The target is a surface-adhesin protein E-like domain-containing protein from Pseudomonadota.

Target sequence: MLTRKIINLLNLKMGLQMKKIIFITLIFFTINGLAVNWKKVAENETGNYYVDFDSIKKHEGLTYYSDLVDFIEPYDGNFSAVSKYKVDCKKENQTWLNFATYSQPMGKGDVIKESTPNEVIYPQNNTIYFFLIKNICNFRKR

Starting minibinder sequence: DEKLRKALEELEKIVRKAEPAVPKDDVEKIMEALAEFAEKYKDQPDLLRFMLRYVLTQFIGGPNAEYIVSRFLKRLYA

The two are predicted to dock like this:
């Protein structure tokens, strides 16, 4: 099996240092398995929109989630933005808690800009965030 | 205060007409729809930036609003 081949390779010609490197790599692989799972939920002419449904949490009557926007036309080195929101599902608004922009798509690369707007937003009818917060509010984990 | 509220309502109507009708080509059409409004406030760039950001955020969200407003103002004041 593959695991047995890896162990045999380690034992034949590699010192203790290489076993530590492989063990660290496995730890990174496990940590990466907990990385954000972006699923595409919408697009328009300015961006592709993703949500991490695994990050959705309910706390004290509010629903929290993270989204990602990949910009169709990057500007000033900003390729993507990751935001956190809290949703008041009864009032149908969300608070834009914080965001960061990134030098690569999909929230990768260097952070270019960070902010904590703490701005309450009432999405206009029939817009992406209008539908998105309804889906977030109705989302149930298994 | 009252003037600002009326200006924001006017801008909301402009964006509403532009955004839902043509989603695939919206950036240029949104910018075209904003041009006449922006000329009224061109000598007040901080106020214009605030109004554009405030209204657009309600339609396309904060990150996209910042992006479009930055591009629009760069063209307007070029």

Every structure and outcome here is a computer prediction, with nothing measured in the laboratory.

The first round makes the substitution P63->S in helix 5 of the binder, and the variant scores about level with the starting design, which remains the incumbent. Serine offers a hydroxyl that proline lacks, but neither design can be placed reliably on the target, so there are no contacts to compare.

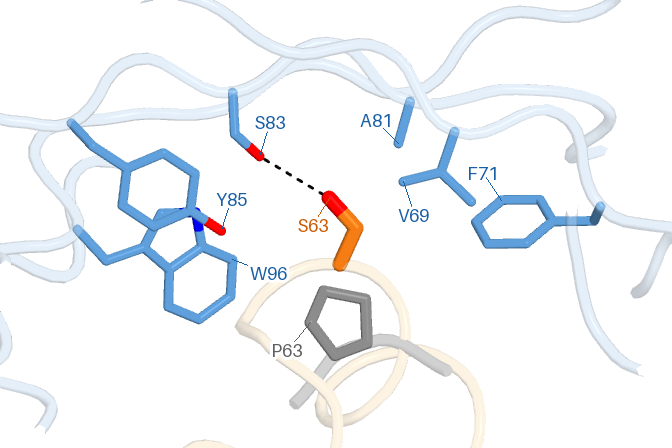
P63->S with target V69, F71, S83, Y85 and W96, showing the old side chain in gray, the new one in orange and target residues in blue. The close-ups each come from a single predicted structure, whose polar contacts are dashed; the text goes by what most predictions agree on, which may be fewer bonds.

In the second round, I60->K in the binder's helix 4 scores below the incumbent. A branched hydrocarbon gives way to a long, positively charged side chain. With the binding mode uncertain before and after, the loss cannot be traced to a contact.

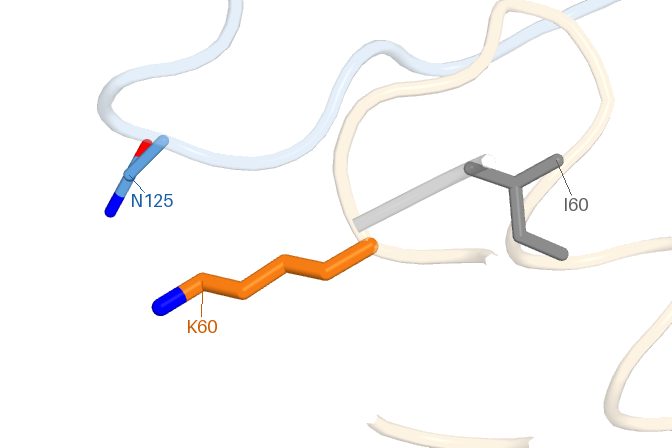
I60->K with target N125, the old binder laid onto the new pose.

The third round, G62->L in helix 5, is predicted to impair binding. Leucine adds bulk and restricts the backbone, and either could be responsible, but neither design settles into a dependable position that would show which.

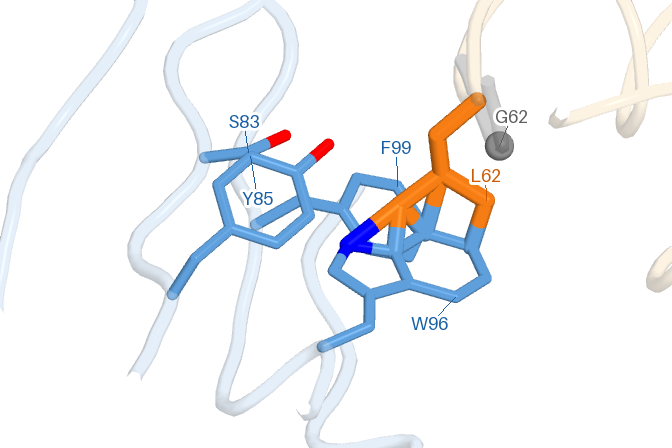
G62->L with target S83, Y85, W96 and F99.

K24->H, in helix 2, makes no appreciable difference in the fourth round and is not kept. Whereas the incumbent has no reliable contacts, the variant hydrogen-bonds to target E45. It does so through the backbone of H24, an interaction that does not call for histidine in particular.

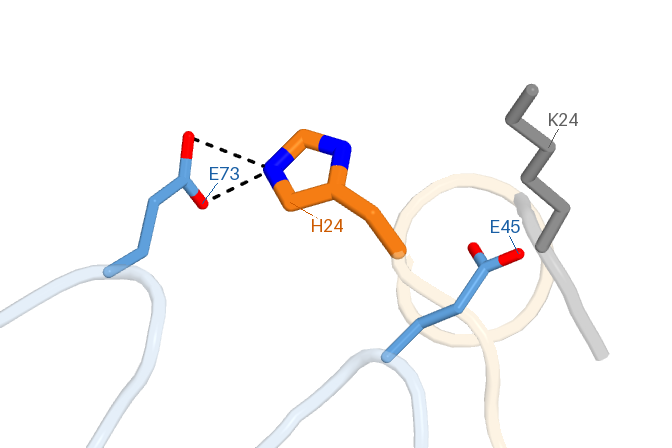
K24->H with target E45 and E73, the old binder laid onto the new pose.

The fifth round brings N64->T to helix 5, and the variant scores above the incumbent and replaces it. The previously ill-defined complex now has binder T64 hydrogen-bonded to target Y49. Threonine pairs a hydroxyl with a methyl group, a compact combination that plausibly suits a site beside a tyrosine.

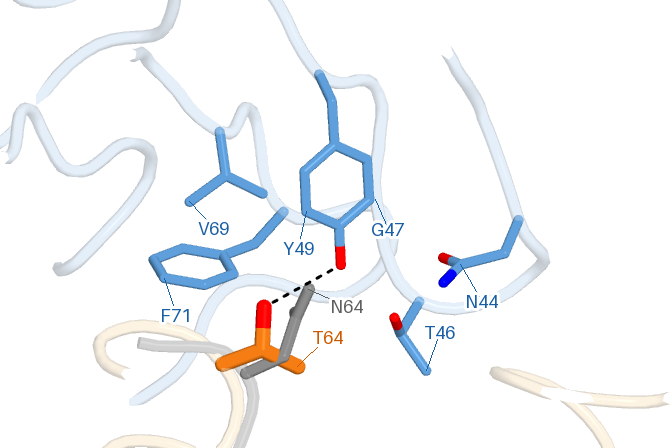
N64->T with target T46, Y49, V69 and F71.

In the sixth round, T64->W is predicted to impair binding. The hydrogen bond to target Y49 disappears, as does any well-defined binding mode. Tryptophan lacks the hydroxyl and is probably too large for the site, so threonine stays.

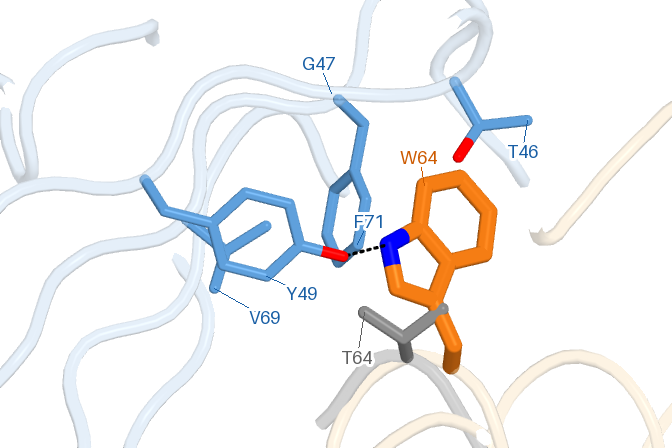
T64->W with target T46, Y49, V69 and F71.

The seventh round's A18->R, in a binder loop, scores far below the incumbent. Alanine rests against target T46 while its backbone hydrogen-bonds to target N44; with arginine, the binder's placement becomes uncertain. So close an approach may leave no room for a long, charged side chain.

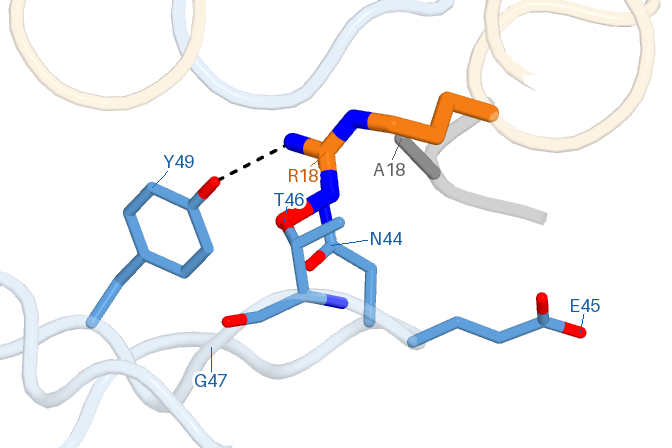
A18->R with target N44, E45, T46 and Y49.

The eighth round applies I60->K to the design carrying T64, and predicted binding is severely impaired. Isoleucine only grazes target Y49 and Y129, yet lysine leaves the complex without a dependable arrangement. Such light contacts hardly explain the loss; the charge may be unwelcome near these rings, or may disturb the binder's own packing.

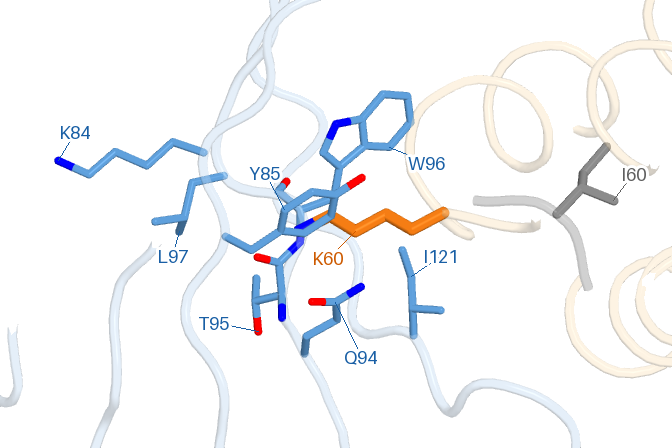
I60->K with target K84, Y85, W96 and I121, the variant laid onto the earlier design's pose.

The ninth round combines P23->L in helix 2 with F59->Y in helix 4, and scores on a par with the incumbent. Leucine brushes target T127 where proline has no lasting contact, and either aromatic ring at 59 lies against target Q124. Binder D25 and Y67 gain contacts around target N44 and T46, while binder K17, A18 and E19 lose contacts with target E45, N44 and T127, respectively. These shifts may cancel, and neither substitution is retained.

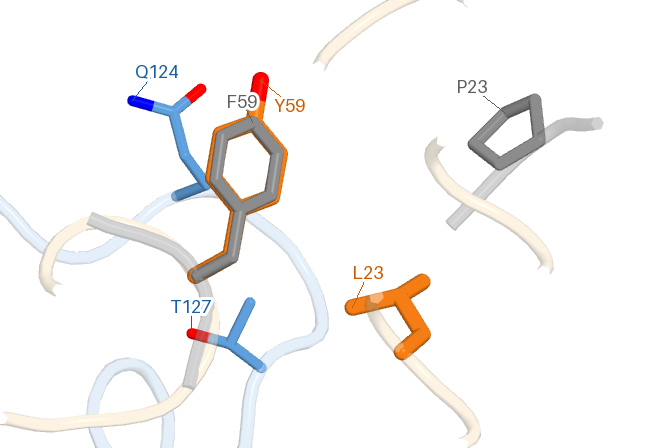
P23->L and F59->Y with target Q124 and T127.

In the tenth round, G62->M in helix 5 scores far below the incumbent. Glycine just reaches target Y85 and W96, whereas the methionine variant has no settled position. Together with the leucine result, this suggests that there is little room for a side chain beside these rings.

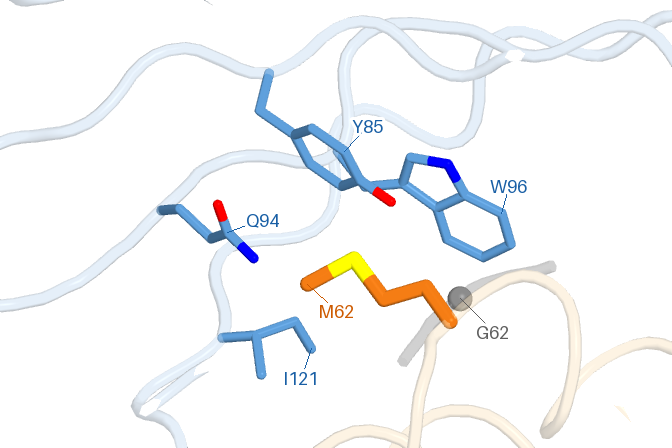
G62->M with target Y85, Q94, W96 and I121.

K6->R, in helix 1, leaves predicted binding essentially unchanged in the eleventh round and is set aside. The positive charge is conserved, and neither side chain engages the target consistently. Binder Y67 stops packing against target E73, at no evident cost.

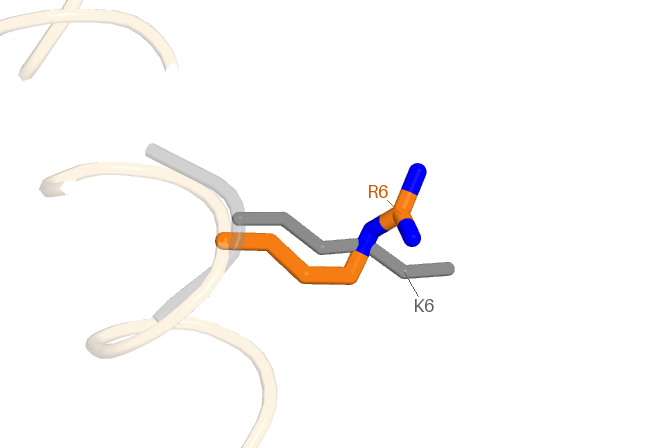
K6->R, with no target residue near enough to draw.

In the twelfth round, E19->K in a loop and Y67->F in helix 5 together score about the same as the incumbent, which stands. Binder E19 touches target T127 and hydrogen-bonds to the backbone of target I128, whereas lysine finds no steady partner. Phenylalanine, lacking a hydroxyl, gives up the hydrogen bond to the backbone of target E73, but stays against target F71 and Y75 and exchanges E73 and P74 for N78 and T101. Binder T64 loses its bond to target Y49, and binder R71 its salt bridge to target E73. Binder R49, however, is no longer close to the like charge of target K113, which may offset these losses.

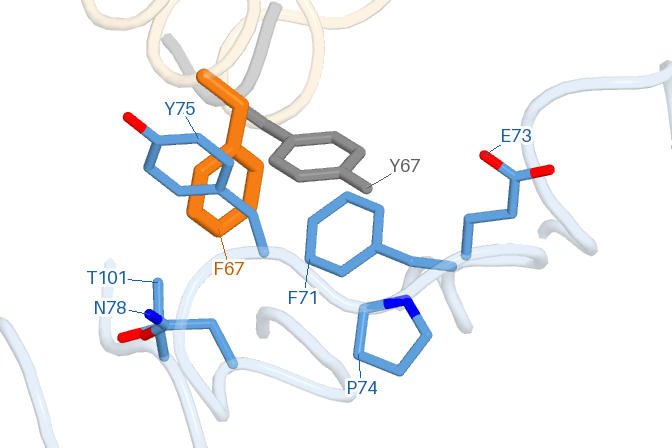
Y67->F with target F71, E73, Y75, N78 and T101.

The thirteenth round's A35->R, in helix 3, has no clear effect and is dropped. Neither residue keeps contact with the target, which probably explains the tolerance for added bulk and charge. Binder Y67 again loses its packing against target E73.

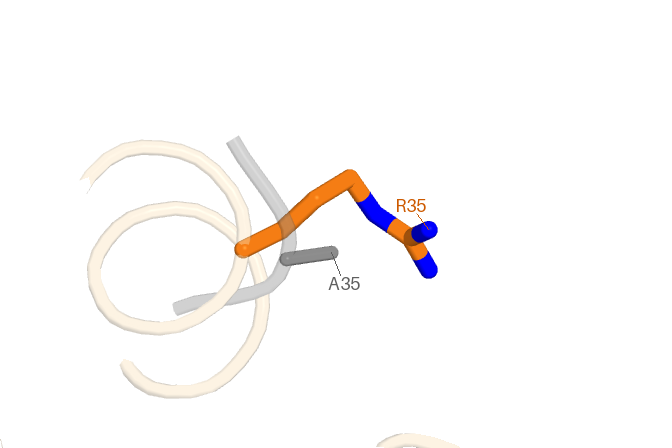
A35->R, with no target residue near enough to draw.

The fourteenth round pairs D25->G in a loop with P63->S in helix 5; the variant scores far above the incumbent and takes its place. Aspartate has no consistent partner, but glycine's backbone makes hydrogen bonds with target T46, perhaps helped by its flexibility and by the removal of a negative charge near target E45. Proline lies against target A81 and W96, whereas serine meets target V69 and hydrogen-bonds to target S83. Binder K24 gains a backbone bond to target E45, and binder E12 and R16 bond to target Q124, while binder K17, A18 and E19 lose contacts. Neither substitution can be credited alone, since glycine is never tested separately and serine by itself is neutral in the starting design.

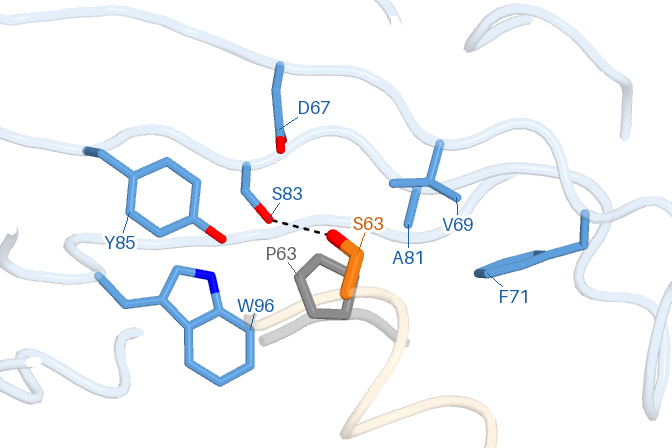
P63->S with target V69, A81, S83 and W96.

T57->A, in helix 4, is predicted to improve binding in the fifteenth round and is carried forward. Both residues rest on target I121, a nonpolar partner that may prefer alanine's lone methyl to a bulkier, hydroxyl-bearing side chain. Binder R53 gains packing against target P117, while binder E12 loses its bond to target Q124.

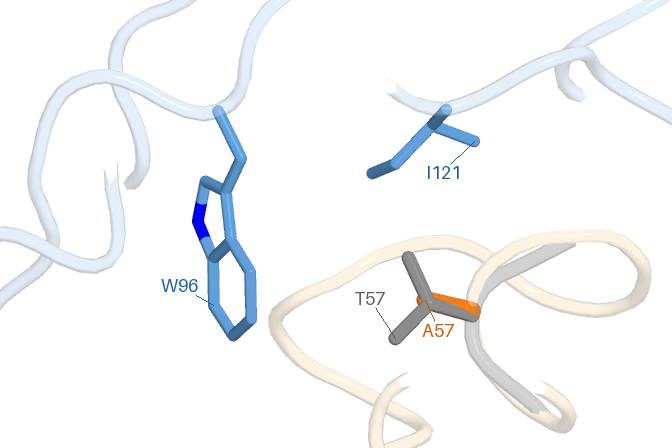
T57->A with target W96 and I121.

In the sixteenth round, G61->Q, in the loop between helices 4 and 5, scores below the incumbent. Glycine only skims target Y85 and Y129; glutamine presses against target Y49, D67, V69 and Y129 and hydrogen-bonds to D67 and Y129, and the backbone of binder P23 bonds to target N44. Yet binder G25 loses its bond to the backbone of target T46, binder V27 its packing on T46, and binder G62 its backbone bond to target Y85. The larger side chain seems to win its contacts by displacing more valuable ones.

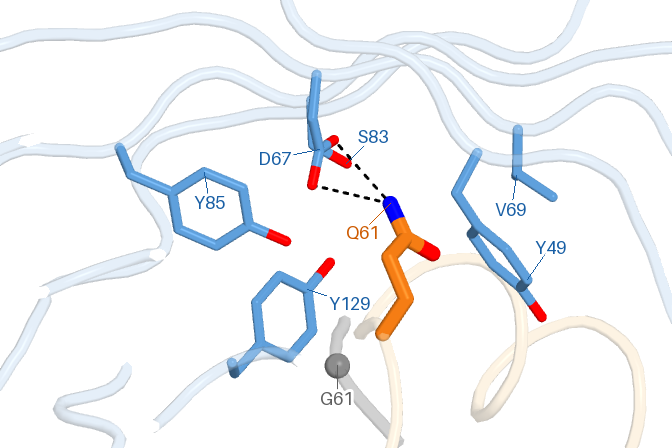
G61->Q with target Y49, D67, V69, Y85 and Y129.

The best design is that of the fifteenth round, carrying D25->G, T57->A, P63->S and N64->T. It scores far above the start, and its interface is confidently predicted.

Final minibinder sequence: DEKLRKALEELEKIVRKAEPAVPKGDVEKIMEALAEFAEKYKDQPDLLRFMLRYVLAQFIGGSTAEYIVSRFLKRLYA

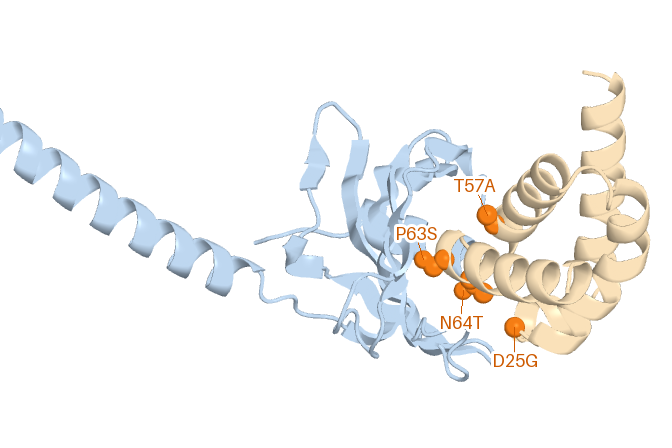
The whole final complex, with the target in pale blue, the binder in pale orange and the side chains that differ from the start as orange spheres.

The predictions favor an interface carried by binder helices 4 and 5, with small residues around their junction: alanine at 57 against target I121, glycines at 61 and 62, and compact hydroxyl-bearing side chains at 63 and 64 for target S83 and Y49. A second patch uses the backbone of binder K24 and G25 to meet target E45 and T46. Larger side chains surround these sites. Binder R16, Q58 and an aromatic at 59 engage target Q124, and an aromatic at 67 lies against target F71 and Y75. Binder R53, E66, R71 and K74 form modelled salt bridges with target E119, K113, E73 and D76, respectively, although no round substitutes them. Binder positions 6 and 35 tolerate arginine without benefiting from it. The predictions disfavor bulk at 61, 62 and 64, lysine in place of the nonpolar I60, and arginine at 18 where that loop lies against the target.